The target is a DUF433 domain-containing protein from Flavobacteriaceae.

Target sequence: MKIKRRIQVHPTDIQNITGFSLRHSQRILKRLKEMKGKSKNQIITTQELADYLGIDLEIVQDYIDY

Starting nanobody sequence: AVQLQASGGGFVQPGGSLRLSCAASGFTSSINSVGWFRQAPGKEREFVSAISLKLVITYYADSVKGRFTISRDNSKNTVYLQMNSLRAEDTATYYCAASLENLSKDESYYNYWGQGTQVTVSS

Modelled complex:
């Protein structure tokens, strides 16, 4: 079965996974971009978030399937 | 070099509550996450819930969402599973396990396993 999965992380994904406020989740996303040396147009991937949070990619994907 | 002790099981009526504890000792600083699994007689062991210790990220199997809550104490040496609204199908031996790797639903990621504690839900 072919499943299309979003790979770009949004602040609300971090909010849903962590239970943090939206504002705190936005700060996490910004910090992760800074740690990865990303420009403003570059995304954070679901794999990068999984590695940062210390959880399996499968779990991140379960939260963001929509 | 990590030892896990699961406790808190018992008999309870449907709709009742129990709190399981998983106490860790030994070289506990290497633990990244703790998970709970359960196994009923004649069935495969299944994932219940897990918690990452660093950022306190929690994850639940669909069958227990809204009824079970996983948590830890400030020392990170003890993880709890609060089980509310218990049903007959929750009857099983419950095992806690520790992972040195990422939090996962897959039992093969868990390096250390405690002895089980029996939970029986019956009228």
């Amino acid at each position: 079965m072919k499943i299309k999965r979003r790979i770009q992380v949004h602040p609300t994904d971090i909010q849903n996974i962590t239970g943090f406020s939206l504002r705190h989740s936005q700060r996490i996303l910004k910090r992760l971009k800074e740690m990865k040396g990303k420009s403003k147009n570059q995304i954070i991937t679901t794999q990068e978030l999984a590695d940062y949070l210390g959880i399996d990619l499968e779990i991140v994907q379960d939260y963001i399937d929509y | 070099a990590v030892q896990l002790q699961a406790s808190g099981g018992g008999f309870v009526q449907p709709g009742g509550s129990l709190r399981l504890s998983c106490a860790a000792s030994g070289f506990t600083s290497s633990i990244n996450s703790v998970g709970w699994f359960r196994q009923a007689p004649g069935k495969e062991r299944e994932f219940v819930s897990a918690i990452s210790l660093k950022l306190v990220i929690t994850y639940y199997a669909d069958s227990v969402k809204g009824r079970f809550t996983i948590s830890r104490d400030n020392s990170k040496n003890t993880v709890y599973l609060q089980m509310n609204s218990l049903r007959a199908e929750d009857t099983a031996t419950y095992y806690c396990a520790a992972s040195l790797e990422n939090l996962s639903k897959d039992e093969s990621y868990y390096n250390y396993w405690g002895q089980g504690t029996q939970v029986t839900v019956s009228s």

Every structure and every change in binding described here is a computed prediction, not a measurement.

## Trial 1: L103V

In the binder's CDR3 loop, L103 rests on target I55 and I59, and its backbone hydrogen-bonds to that of target G54 and D56. In which direction does L103V push predicted binding?

Downward, so the starting design remains the running best. The variant has no reliable pose, but shorter, beta-branched valine may fail to reach the two isoleucines.

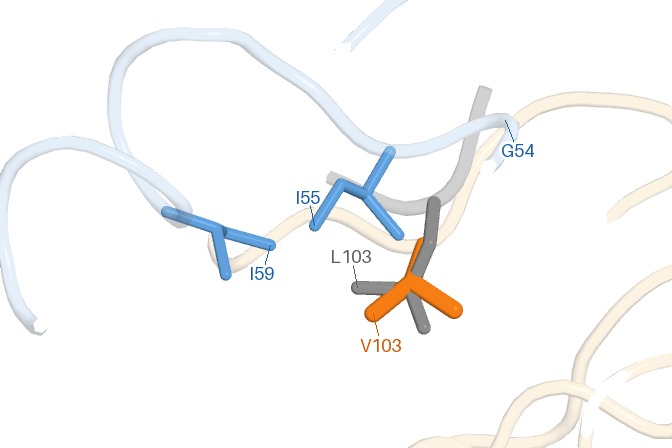
L103V beside target G54, I55 and I59, with the old side chain gray, the new one orange and target residues blue. Dashes in these pictures mark polar contacts in a single prediction; the text counts only contacts that most of the models share.

## Trial 2: L103E

Consider L103E, which replaces that same leucine on target I55 and I59. Does it raise, lower or preserve modelled binding?

It lowers it, and the binder's placement becomes uncertain. Glutamate probably suits neither the nonpolar isoleucines nor the negative charge of target D56.

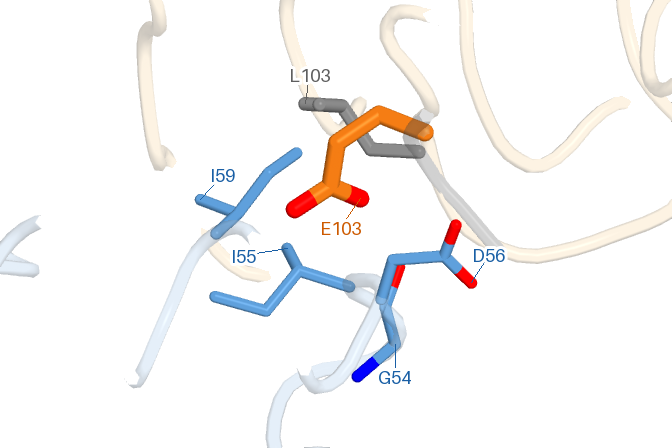
L103E laid onto the earlier pose, with target G54, I55, D56 and I59.

## Trial 3: N102F

Binder N102, also in CDR3, touches target G54 and I55 and hydrogen-bonds to the I55 backbone. Is the N102F variant predicted to bind more poorly than the running best?

Yes. No dependable pose emerges, but phenylalanine is bulky and cannot supply the amide's hydrogen bonds, and either could matter.

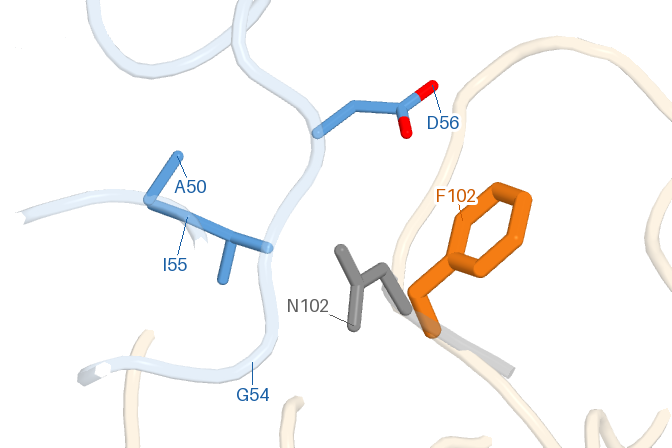
N102F laid onto the earlier pose, near target G54, I55 and D56.

## Trial 4: N102L

Which way does computed binding move when N102L puts leucine in place of the asparagine beside target G54 and I55?

Downward, with no clear pose. Leucine is closer to asparagine in size, which suggests that polarity matters here as well as bulk.

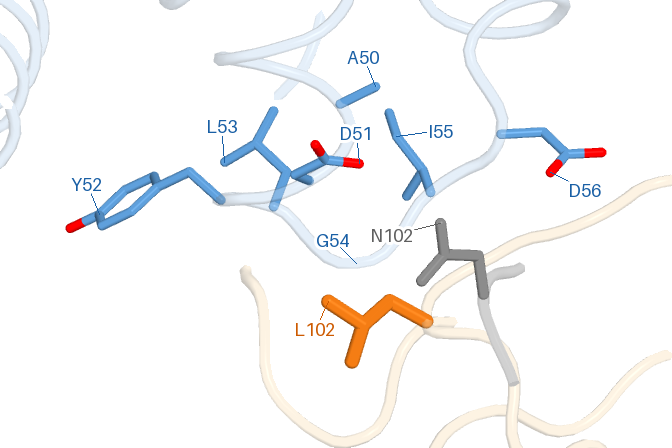
N102L laid onto the earlier pose, with target residues A50 through D56.

## Trial 5: Y109K

Consider Y109K, at a CDR3 tyrosine that leans on target D56. Is it expected to raise, lower or preserve binding?

To raise it, and this variant becomes the running best. Binder K109 forms a salt bridge with target D56, so the gain likely comes from pairing opposite charges.

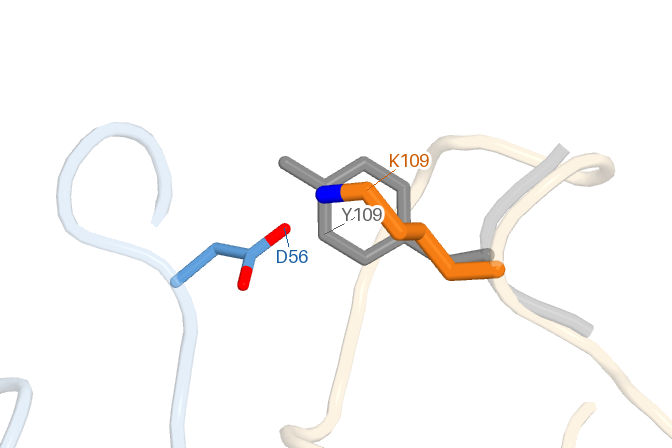
Y109K beside target D56.

## Trial 6: S104K

Binder S104, in CDR3, hydrogen-bonds to target D56. Is it true that S104K gives weaker predicted binding than the running best?

Yes, and the variant cannot be placed with confidence. Although lysine complements aspartate in charge, it may be too long for a spot that serine fits.

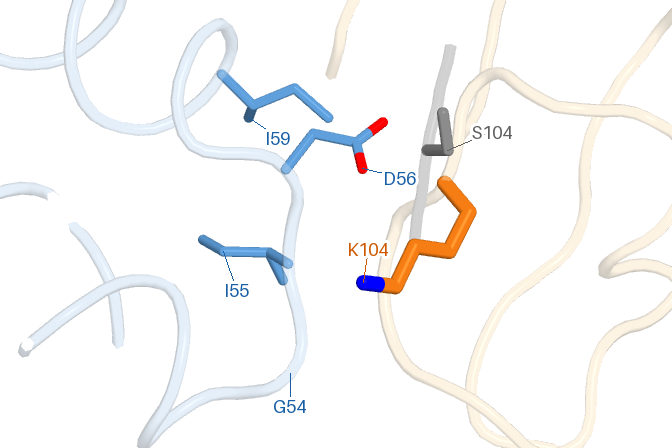
S104K with target G54, I55, D56 and I59.

## Trial 7: L103R

In which direction does L103R, replacing the leucine that covers target I55 and I59, push modelled binding?

Sharply downward, leaving no trustworthy pose. Arginine presumably brings a long, charged side chain onto a nonpolar patch. Together with valine and glutamate, it suggests that both leucine's shape and its hydrophobicity count.

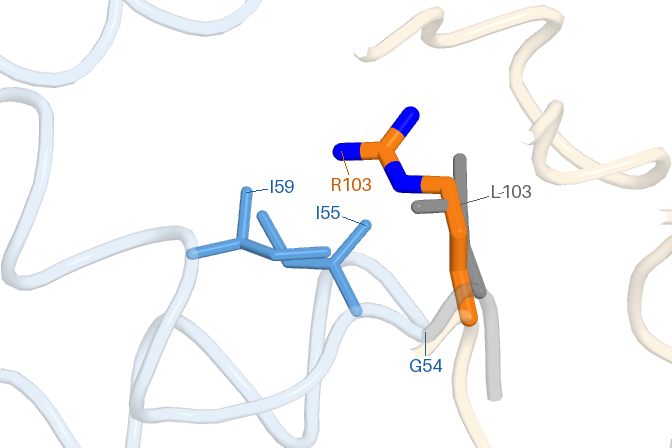
L103R with target G54, I55 and I59.

## Trial 8: I57L

Consider I57L in the binder's CDR2, where isoleucine nestles against target I17, L53 and I55. Does predicted binding rise, fall or hold?

It falls. Leucine keeps target I17 and I55 but trades L53 for Y63, and the pose shifts. Binder L55 leaves target L53, binder V56 meets target T18, and binder N102 exchanges its packing for hydrogen bonds to the target backbone at L53 and G54. Isoleucine's branching may help seat the whole loop.

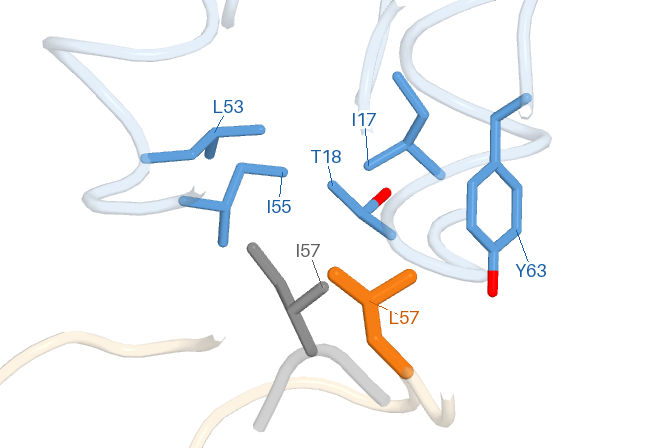
I57L with target I17, T18, L53, I55 and Y63.

## Trial 9: Y59F

Binder Y59, in CDR2, lies against target I59, D62 and Y63 and hydrogen-bonds to D62. Is the Y59F variant expected to bind less well than the running best?

Yes. The ring still meets target I59 and Y63, but contact with D62 disappears. Tyrosine's hydroxyl is the only group removed, so its hydrogen bond probably explains the difference.

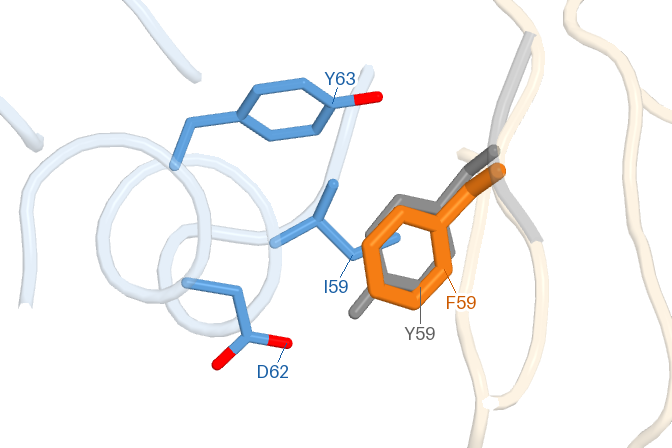
Y59F with target I59, D62 and Y63.

## Trial 10: N102D

In the running best, binder N102 sits against target G54 and I55. Where does N102D send computed binding?

Far downward, with the pose unresolved. Aspartate keeps asparagine's size but loses its hydrogen-bond donor and may repel target D56. All three replacements point toward a preference for the neutral amide.

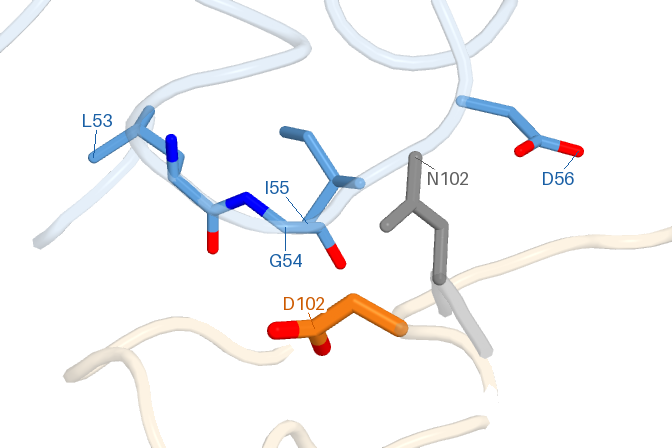
N102D laid onto the earlier pose, with target L53, G54, I55 and D56.

## Trial 11: T58S

Consider T58S, at a CDR2 residue whose backbone hydrogen-bonds to target Y63. Does it raise, lower or preserve predicted binding?

It roughly preserves it, and the running best keeps threonine. Serine only grazes target Y63, while binder I57 loses target L53 and binder N102 loses its packing on target I55. These losses do not explain the level outcome.

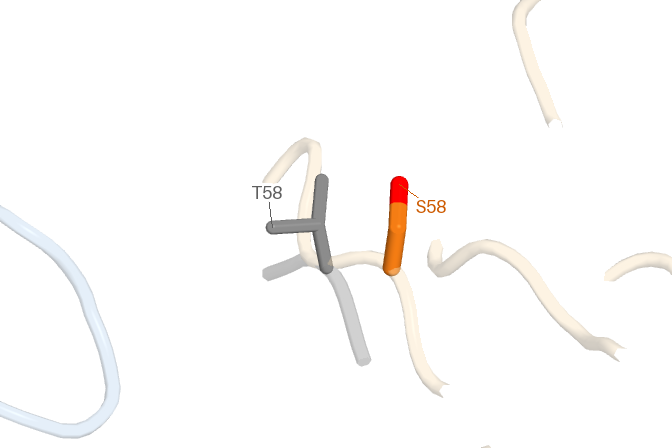
T58S, with no target residue close enough to be drawn.

## Trial 12: L55F

Binder L55, in CDR2, touches target L53. Is the L55F variant predicted to bind more poorly than the running best?

No, it is predicted to bind more strongly, and L55F joins Y109K in the running best. Phenylalanine keeps target L53 and adds F20 and Y52. The larger ring likely covers more of this aromatic, hydrophobic patch.

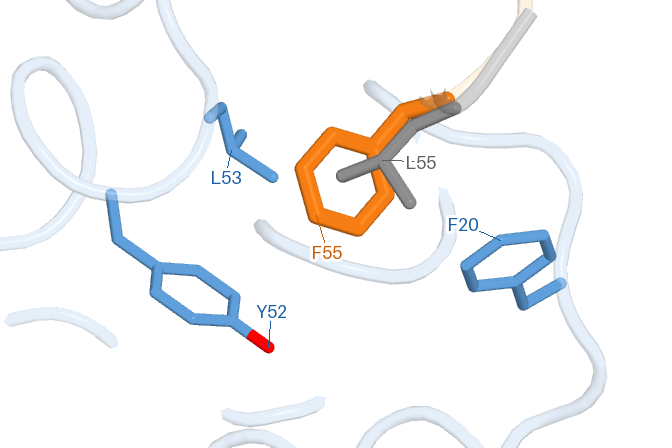
L55F with target F20, Y52 and L53.

## Trial 13: S104N

In which direction does S104N, replacing the serine hydrogen-bonded to target D56, push modelled binding?

Downward. Asparagine touches D56 without the hydrogen bond, and the pose moves. Binder F55 trades target Y52 for T18 and I55, and binder V56 also reaches T18, while binder I57 and Y59 lose target L53 and Y63, respectively. As with lysine, a larger side chain seems to fit poorly.

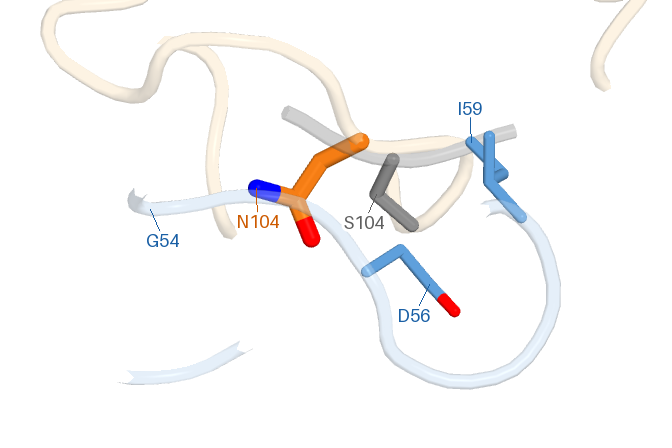
S104N with target G54, D56 and I59.

## Trial 14: V56P

Consider V56P, at a CDR2 valine with no consistent target contact. Does computed binding rise, fall or hold?

It rises greatly, and the mutation is carried forward. Proline settles against target T18 and F20. Beyond adding contact, its ring restricts the backbone and may hold CDR2 in a suitable shape.

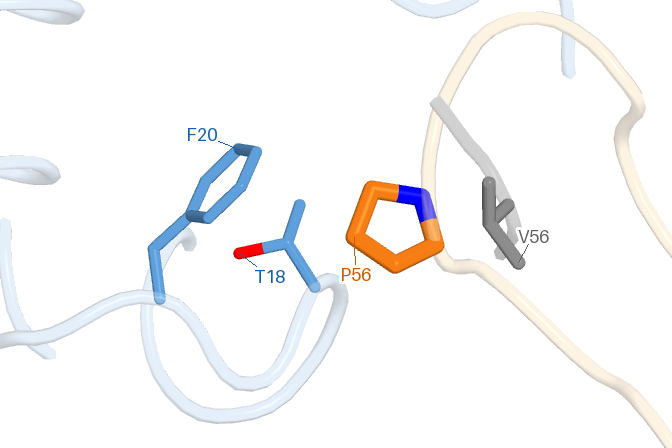
V56P with target T18 and F20.

## Trial 15: I57R

Binder I57 now lies among target I17, T18, L53 and I55. Is it true that I57R gives weaker predicted binding than the running best?

Yes, far weaker. Arginine hydrogen-bonds to the target backbone at N16 and I17 and touches I17 and Y63. Binder F55 swaps target Y52 for T18 and I55, binder N32 loses a hydrogen bond to target G54, and binder N102 comes off target I55. The new bonds apparently cannot replace isoleucine's hydrophobic fit.

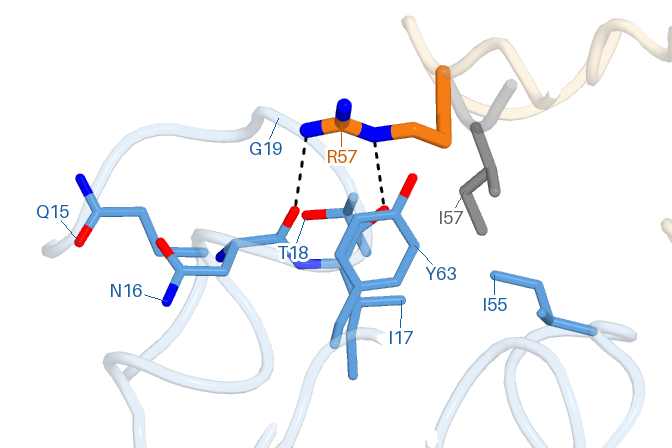
I57R near target N16, I17, T18, I55 and Y63.

## Trial 16: F55N

Binder F55 spans target F20, Y52 and L53. Which way does F55N push modelled binding?

Steeply downward, so phenylalanine stays. Asparagine hydrogen-bonds to the backbone of target L53, and binder N102 gains contact with target D56, but the ring's packing is gone. Alongside the leucine comparison, this suggests that broad nonpolar contact matters most here.

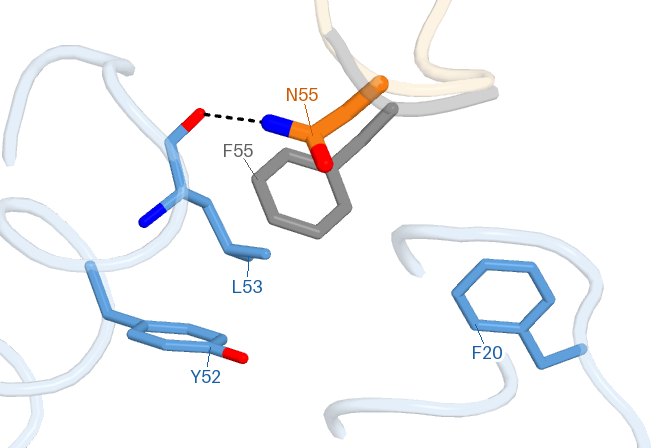
F55N with target F20, Y52 and L53.

## What does this target want from a binder?

The best design of the series carries L55F, V56P and Y109K. It has a confidently modelled interface and is predicted to bind far better than the start.

Final nanobody sequence: AVQLQASGGGFVQPGGSLRLSCAASGFTSSINSVGWFRQAPGKEREFVSAISLKFPITYYADSVKGRFTISRDNSKNTVYLQMNSLRAEDTATYYCAASLENLSKDESKYNYWGQGTQVTVSS

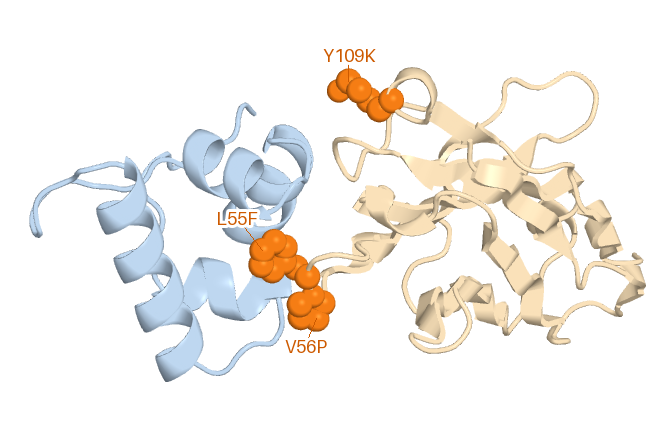
The final complex, with the target pale blue, the binder pale orange and side chains that differ from the start as orange spheres.

In CDR2, the predictions favor closely fitting nonpolar side chains: aromatic F55 on target F20, Y52 and L53, rigid P56 on target T18 and F20, and beta-branched I57 among target I17, T18, L53 and I55. Binder Y59 does better with its hydroxyl, which meets target D62, while binder position 58 accepts threonine or serine.

In CDR3, they favor a neutral amide at N102, leucine at 103 against target I55, and a small hydroxyl at S104 for target D56. Positive charge suits the positions that reach the target's acids: binder K109 pairs with D56, and binder K105, which no trial varies, pairs with E58 and D62.

The predictions argue against arginine at binder position 57, either charge at 103, acidic or hydrophobic residues at 102, larger residues at 104 and a small polar residue at 55. Even the conservative mutations I57L, Y59F and L103V are expected to weaken binding.